The target is a stress-response A/B barrel domain-containing protein from a flowering plant.

Target sequence: MAAEAGSGGVVKHILLARFNEDVAPERLDQLIRGYAGLVDLVPSMKAFHWGTDVSIENMHQGFTHVFESTFESTEGVKEYIEHPAHVEFAKEILPAMEKILIIDYKPTTVNNS

Its site has two chemically different halves. One is polar and charged, with R18 and E98 on strands beside a loop carrying N20, E21 and D22. The other is largely hydrophobic, centred on the helical residues L94 and P95.

The binder is an antibody Fv with a heavy chain (HC) and a light chain (LC).

Starting sequences: VH: QVQLQESGPGLVKPSETLSLTCTVSGFSASKISLHWVRQAPGKGLEWLGVIDRDGRTNYNTPFTSRLTISVDTSKNQFSLKLSSVTAADTAVYYCARLITVDRAHWGQGTLVTVSS VL: EIVLTQSPDFQSVTPKEKVTITCRASQSLFLLLHWYQQKPDQSPKLLIKHASMLASGIPSRFSGSGSGTDFTLTINSLEAEDAATYYCQQSLNEPYTFGQGTKLEIK

Structure prediction before any mutation:
């Protein structure tokens, strides 16, 4: 329906991670820069942001990092997942992660009147 | 060098509680996530559960009412308790550090037989 | 839970032959599949991590490939010491699950 066209089918790829105890801060910085660099290598990846947990409720379930990537469609996410640059980068970062959780969602605006 | 060693009684009677210890050497137990995996004689590997570095546990669905995994950091040991055992719980029990570092670390395993 | 189905269940092989073992997942794992070797009365030993990365100390005749739902373990020139049972394991979701195993025997 035209009502959902405001987001244009935009997809946010949210990756939560906990890194292994023995990953040095310098290696982690290198990995995060490599992740961000995929924006330049994968045409369908439009934006990248990341952060660390700052919650005070301790409901993070052990996840420490949030990575947000932006795509214009679910087909764009599929192209990213299968893209050689992403596959090669995954071989670098996956061994550094103790656990991972991924949610892909389409932002929805709620208007209260 | 990390080493893991299981210990506990080799024979447990039906309806009783199976209790095992995993002793960690060469590293602090507070810095690893520890998994328990078992293998019935002649059968495949079955994941039982994990305790992570924050003390959070997750148990495989069939075991949620019977299984307790804990850590005692002062003794550098993990523990497994499985209540209300039957012959189906006869297995080799392993403690392991799974895919969280460059290589996995498994204990030698300890056979527990459930028999009347 | 994620089901892993290995093929074949059993294979009798001649030394120096190429051996291929497959693992099929009930859902996409991307690269989060690992291979273990287990000899009688021993604990499992990690061979391949994250579909294709050779674990430390493992001979180069072992290799892994695949992504998504279809994965392959290859032994390019079988040695007698490779007689063992091989398991795939996924780490995408807890509970972690293992394939049913593939037993290799020497002819």
């Amino acid at each position: 329906m035209a009502a959902e066209a405001g987001s244009g089918g935009v997809v946010k790829h949210i990756l939560l991670a906990r890194f292994n105890e023995d990953v040095a801060p310098e290696r982690l910085d290198q990995l995060i820069r490599g992740y961000a660099g995929l924006v330049d290598l994968v045409p369908s990846m439009k934006a990248f942001h990341w952060g660390t947990d700052v919650s005070i409720e301790n409901m993070h379930q052990g996840f420490t990092h949030v990575f947000e990537s932006t795509f214009e469609s679910t087909e764009g996410v599929k192209e990213y997942i299968e893209h050689p640059a992403h596959v090669e980068f995954a071989k670098e970062i996956l061994p550094a992660m103790e656990k991972i959780l991924i949610i892909d969602y389409k932002p929805t605006t709620v208007n209260n009147s | 060098q990390v080493q893991l060693q299981e210990s506990g009684p080799g024979l447990v009677k039906p309806s009783e509680t199976l209790s095992l210890t995993c002793t960690v050497s060469g590293f602090s137990a507070s810095k690893i996530s520890l998994h328990w995996v078992r293998q019935a004689p002649g059968k495949g590997l079955e994941w039982l559960g994990v305790i992570d570095r924050d003390g959070r546990t997750n148990y495989n669905t069939p075991f949620t009412s019977r299984l307790t995994i804990s850590v005692d950091t002062s003794k550098n040991q993990f523990s497994l308790k499985l209540s209300s055992v039957t012959a189906a719980d006869t297995a080799v029990y392993y403690c392991a550090r799974l895919i969280t570092v460059d290589r996995a670390h498994w204990g030698q395993g300890t056979l527990v037989t459930v028999s009347s | 839970e994620i089901v892993l189905t290995q093929s074949p269940d059993f294979q009798s092989v001649t030394p120096k032959e190429k051996v291929t073992i497959t693992c099929r997942a009930s859902q996409s794992l991307f690269l989060l599949l690992h291979w273990y070797q287990q000899k009688p009365d021993q604990s499992p030993k990690l061979l391949i991590k994250h579909a294709s990365m050779l674990a430390s100390g493992i001979p180069s005749r072992f290799s892994g490939s695949g992504s998504g739902t279809d994965f392959t373990l290859t032994i390019n020139s079988l040695e007698a010491e490779d007689a063992a049972t091989y398991y795939c394991q996924q780490s995408l979701n807890e509970p972690y699950t293992f394939g049913q195993g593939t037993k290799l025997e020497i002819k």

Numbering runs sequentially along each chain rather than following an antibody scheme. Binder residues carry an HC or LC label, and unlabelled residues belong to the target. All structures and effects on binding described here come from computation, with nothing measured in an experiment.

At the start, the HC covers the polar half. HC R53 forms a salt bridge with E98, HC D54 forms one with R18, and HC S33 hydrogen-bonds to E98. LC F30, L31, L32, H50 and M53 gather around the hydrophobic half. Each mutant is compared with its parent, the best design so far.

The first mutant combines HC R53F, HC R56N and LC L31W, and it ranks far lower. In the parent, HC R53 pairs with E98 and hydrogen-bonds to the F19 backbone, HC R56 bonds to the N58 backbone, and LC L31 rests on L94. Phenylalanine cannot supply arginine's polar bonds, but the mutant has no reliable pose, and the loss cannot be assigned to one change.

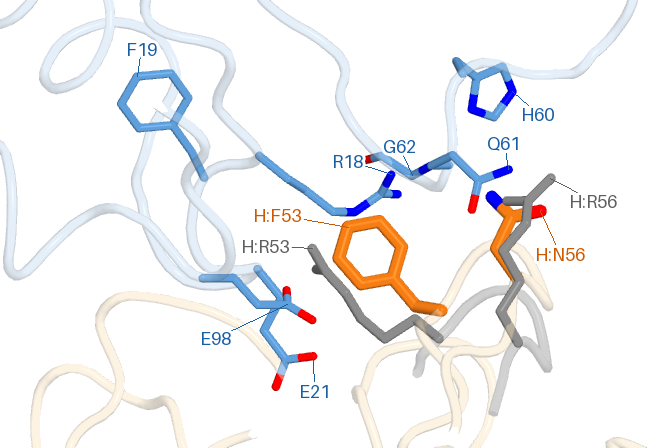
HC R53F and HC R56N near R18, F19, E21, Q61 and E98, with old side chains gray, new ones orange and target residues blue. Here and below, any dashes link polar atoms that lie close in one sampled model; only those that persist from model to model count as bonds in the text.

With HC S33D alone, computed binding goes down sharply. The serine hydrogen-bonds to E98, while the aspartate mutant cannot be placed with confidence. The likely cause is that a hydrogen-bond donor has become a negative charge facing another negative charge.

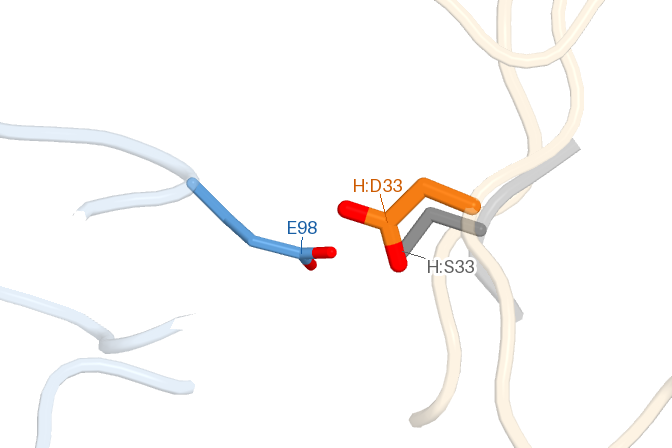
HC S33D beside E98.

HC S33N, HC D102N and LC L32F together outperform the parent in silico. HC N33 keeps the bond to E98. HC D102 has no steady contact, whereas HC N102 bonds to D22 through both backbone and side chain, and HC T100 and HC V101 gain bonds to D22 as well. LC F32 reaches I100 in addition to L94, although LC F30 loses its original packing. Removing an acid near D22 and enlarging a hydrophobic side chain may both help. All three changes are carried forward.

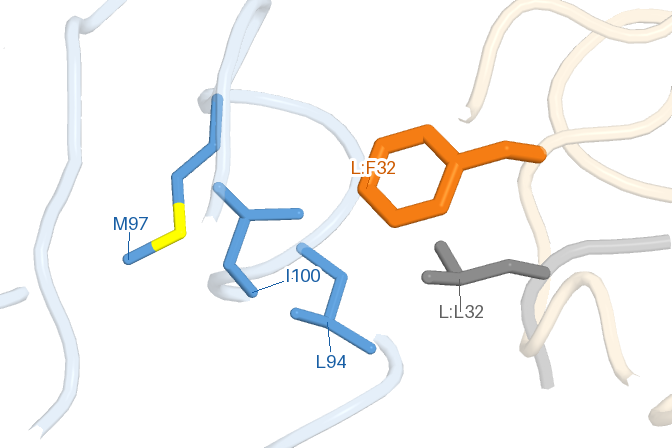
LC L32F with L94, M97 and I100.

A mutant carrying HC I32E, HC D54Q and LC S91R ranks far below this new parent. Before the changes, HC D54 pairs with R18, HC I32 grazes E21, and LC S91 just reaches E98. No trustworthy pose emerges afterwards, so the loss of a charge pair and the arrival of an acid near E21 are only possible explanations.

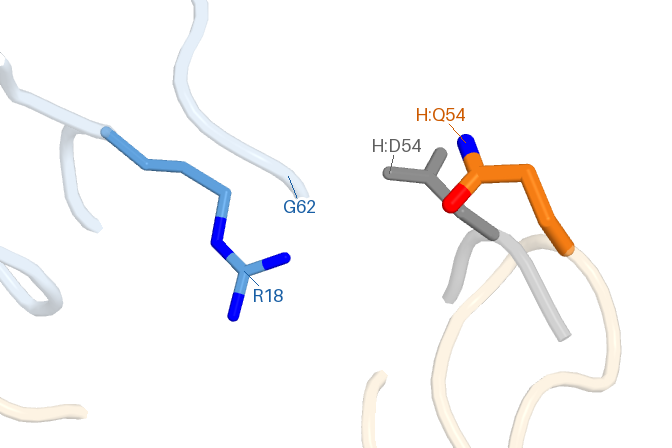
HC D54Q laid onto the parent's pose, with R18 and G62.

LC L31H underperforms in silico by a wide margin. The parent's leucine lies against K91, while the histidine makes no lasting target contact. New HC contacts with E21 do not make up the difference. Lysine has a long hydrocarbon stem, which probably suits leucine better than a rigid, polar ring.

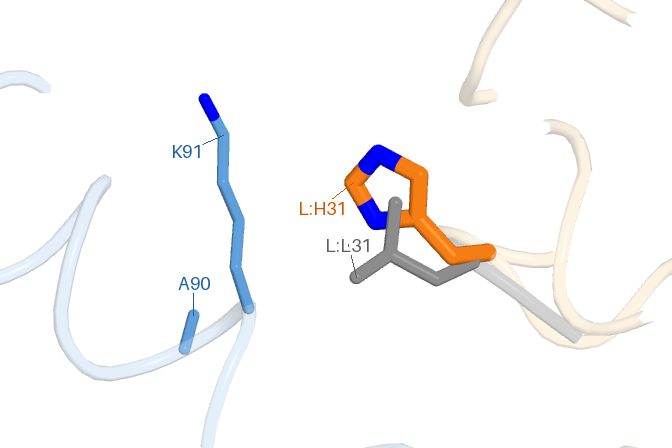
LC L31H next to A90 and K91.

Computed binding goes up with HC K31S and LC F30L. HC position 31 only brushes E21, whether it holds lysine or serine. LC F30 sits on I102 in the parent, and its leucine replacement sits on L94. That return to the centre of the hydrophobic patch is a plausible source of the gain, though the changes are not tested separately. Both become part of the parent.

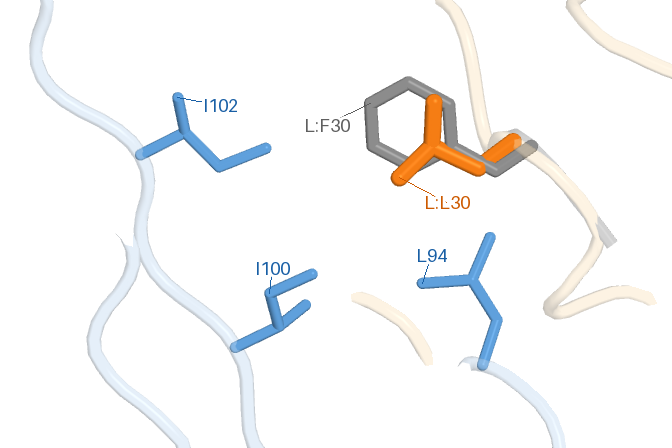
LC F30L with L94, I100 and I102.

Pairing HC I32L with LC F32L sends computed binding far down. The HC residue skims E21 before and after. On the LC, phenylalanine spans L94, M97 and I100, but leucine hardly reaches even L94, and LC M53 also loses P95. The contacts suggest that the large aromatic ring fills a space that leucine cannot.

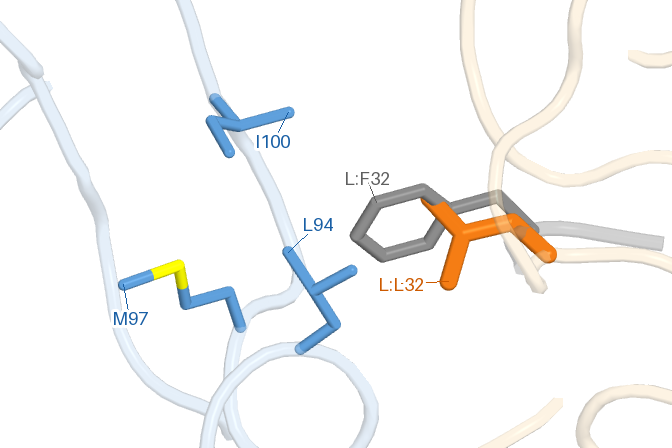
LC F32L facing L94, M97 and I100.

LC N93I ranks about level with the parent and is not kept. Neither side chain holds a steady contact with the target, which may be why exchanging a polar residue for a hydrophobic one matters so little here.

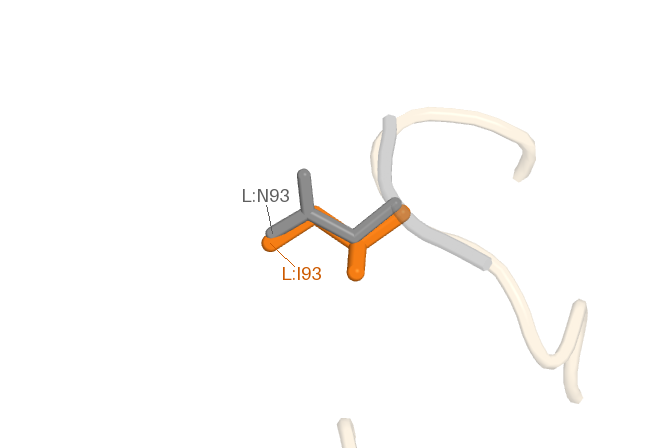
LC N93I, with no target residue close enough to draw.

HC N33S with HC V101E also leaves computed binding about the same, so the parent stays. Serine bonds to E98 just as asparagine does. HC E101 trades valine's packing on N20 and A96 for contact with V23 and a salt bridge to R27, keeping the backbone bond to D22. Meanwhile HC D52 comes close to the like-charged E98. Gains and costs may cancel, and a new salt bridge does not guarantee a higher rank.

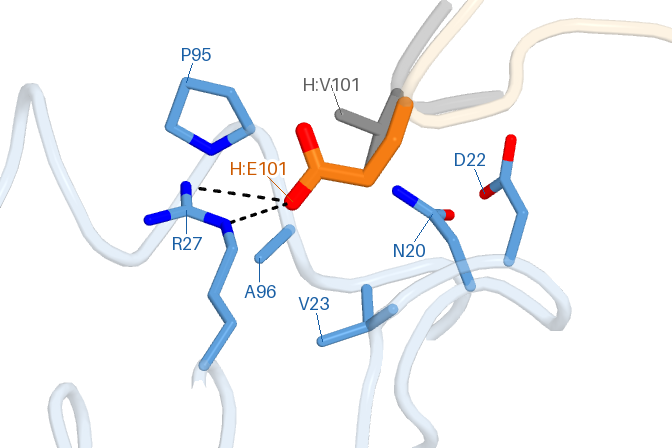
HC V101E among N20, D22, V23, R27 and A96.

The combination of LC L31D and LC F32L ranks much lower. In the parent, these side chains cover K91, L94, M97 and I100 between them, while the mutant's placement is too uncertain to read contacts from. It again removes the aromatic ring and also puts a charge beside L94, either of which could disrupt hydrophobic packing.

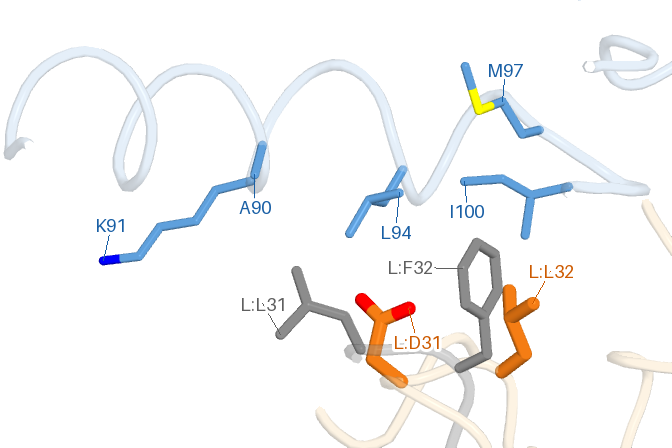
LC L31D and LC F32L with K91, L94, M97 and I100.

HC S31K plus LC H50I strongly underperforms in silico. The changed positions keep their partners, with HC K31 grazing E21 and LC I50 lying on P95. Nearby, however, LC L30 loses L94 and LC L31 loses K91. A branched side chain in place of a flat ring may alter how the neighbouring LC loop meets the target.

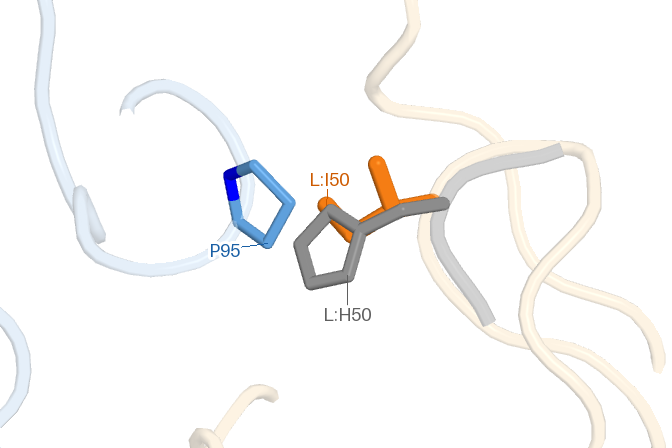
LC H50I against P95.

When HC S31R accompanies HC R53K, computed binding drops steeply. HC position 31 remains marginal to the interface. HC K53 preserves the salt bridge to E98 and still sits near the positive R18, but lacks arginine's bond to the F19 backbone and its packing and salt bridge with E21. Charge alone seems insufficient, since arginine's broad guanidinium group can serve several partners at once.

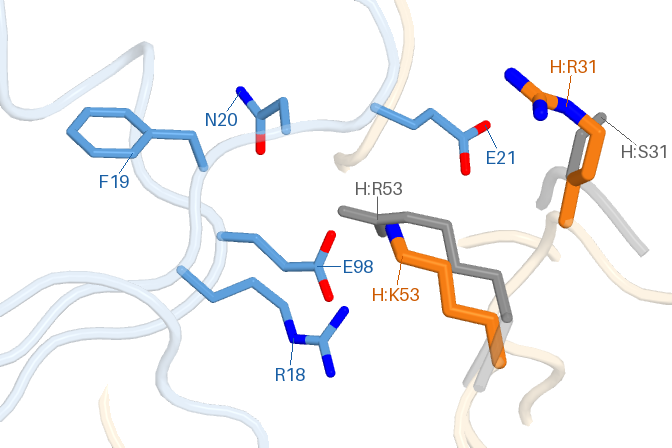
HC R53K and HC S31R with R18, F19, E21 and E98.

The single change HC R103G ranks higher and is carried forward. Neither residue contacts the target steadily, and packing on N20 merely passes from HC V101 to HC T100. These contacts do not explain the gain, though glycine might let the CDR-H3 loop settle more easily.

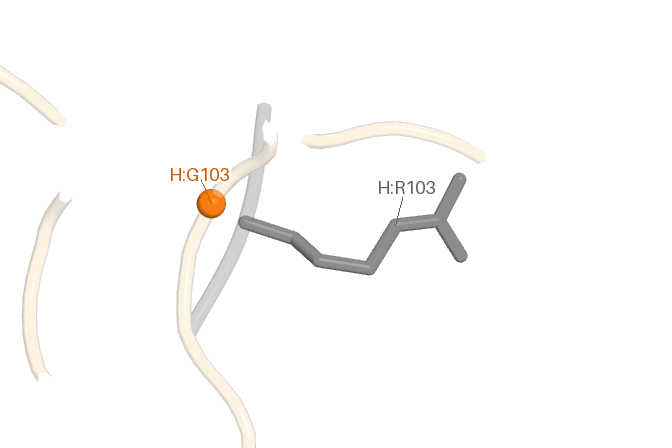
HC R103G, with no target residue near enough to show.

HC D54Y, HC R56H and LC L30W underperform in silico as a group. Tyrosine lies against R18 without aspartate's salt bridge, although HC D52 picks one up. HC position 56 stays peripheral, and HC R53 loses its salt bridge to E21. Tryptophan extends the LC packing from L94 to I100 and I102. The rearranged charge network may cost more than that extra surface returns, but no change is isolated.

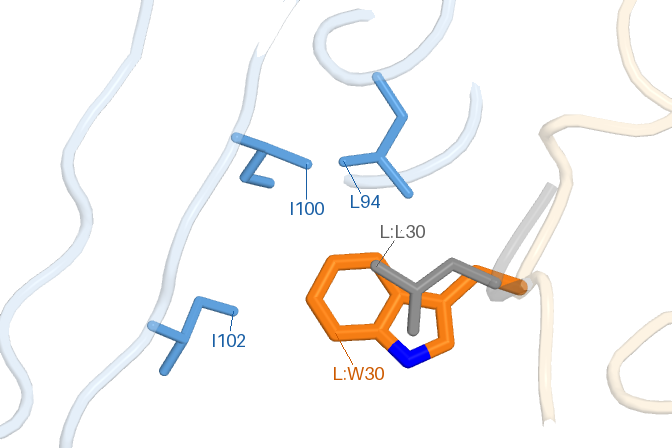
LC L30W with L94, I100 and I102.

Computed binding goes down for HC R97S, HC V101N and LC L31I. Serine gives up the salt bridge that HC R97 makes with E21. HC N101 keeps valine's contacts with D22 and adds a hydrogen bond to N20, but no longer touches V23. LC I31 retains L94 while exchanging K91 for P95. Either the missing salt bridge or the shifted packing could account for the decline.

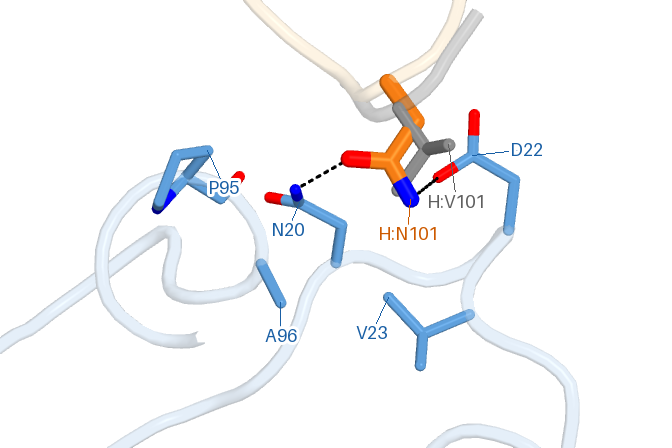
HC V101N near N20, D22 and V23.

On its own, LC L30D ranks lower than the parent. Leucine presses against L94, whereas aspartate scarcely meets it. LC L31 also loses K91, and the HC contacts around E21 rearrange. A carboxylate is costly to pull out of water, and this hydrophobic surface probably offers little in return.

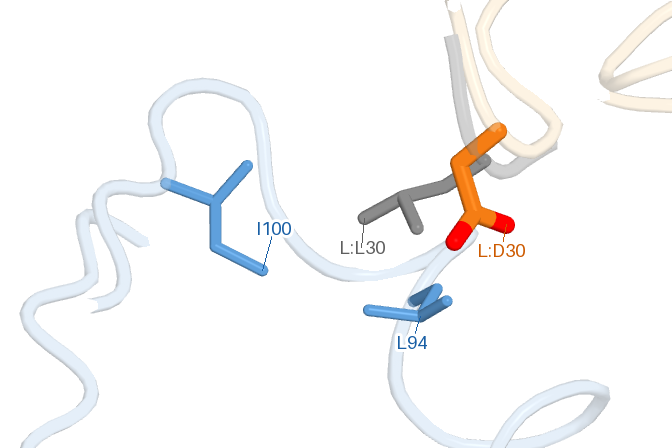
LC L30D beside L94 and I100.

Restoring two starting residues through HC S31K and HC N102D makes little difference in silico, and the parent is retained. HC position 31 still only brushes E21. HC D102 loses the side-chain bond to D22 and brings a like charge close to it, yet the backbone bond survives. This tolerance hints that the LC changes mattered more in the earlier mutants that altered these HC positions alongside them.

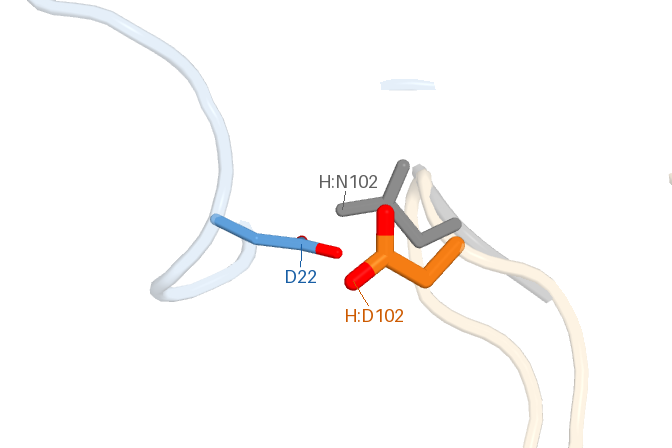
HC N102D beside D22.

A mutant with HC T100Q, LC F32M and LC H50I ranks far lower. In the parent, HC T100 touches N20 and hydrogen-bonds to D22, LC F32 covers L94, M97 and I100, and LC H50 rests on P95. Both halves of the interface are altered at once, and without a dependable pose the cause remains unresolved.

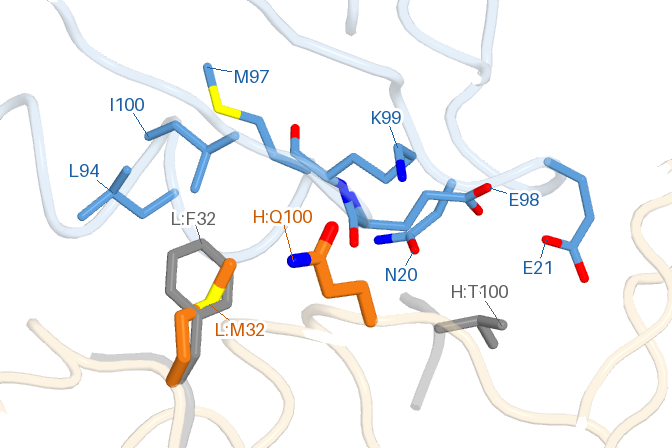
HC T100Q and LC F32M laid onto the parent's pose, with N20, E21, L94, M97 and I100.

The best design overall is the parent established by HC R103G. It carries HC K31S, S33N, D102N and R103G together with LC F30L and L32F. It ranks far higher than the starting design, and its interface is predicted with confidence.

Final sequences: VH: QVQLQESGPGLVKPSETLSLTCTVSGFSASSINLHWVRQAPGKGLEWLGVIDRDGRTNYNTPFTSRLTISVDTSKNQFSLKLSSVTAADTAVYYCARLITVNGAHWGQGTLVTVSS VL: EIVLTQSPDFQSVTPKEKVTITCRASQSLLLFLHWYQQKPDQSPKLLIKHASMLASGIPSRFSGSGSGTDFTLTINSLEAEDAATYYCQQSLNEPYTFGQGTKLEIK

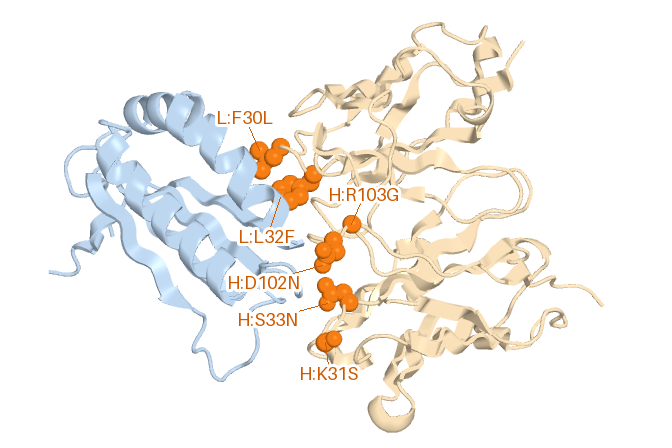
The whole final complex, with the target pale blue, the binder pale orange and side chains that differ from the start shown as orange spheres.

On the polar half of this target, the predictions favor arginine at HC 53 to join E21, E98 and the F19 backbone, supported by HC D54 opposite R18 and HC R97 opposite E21. HC 33 suits a small neutral hydrogen-bond donor, either serine or asparagine. HC 100 to 102 hold D22, partly through backbone bonds, which may explain why HC 101 and HC 102 tolerate some substitution. Just beyond them, glycine is preferred to arginine at HC 103.

On the hydrophobic half, the predictions favor leucines at LC 30 and LC 31 against L94 and the stem of K91, phenylalanine at LC 32 across L94, M97 and I100, and retention of LC H50 and LC M53 on P95. Single changes argue most directly against aspartate at HC 33 or LC 30 and histidine at LC 31. Combined changes also caution against replacing HC R53, even with lysine, and against removing the rings at LC 32 and LC 50.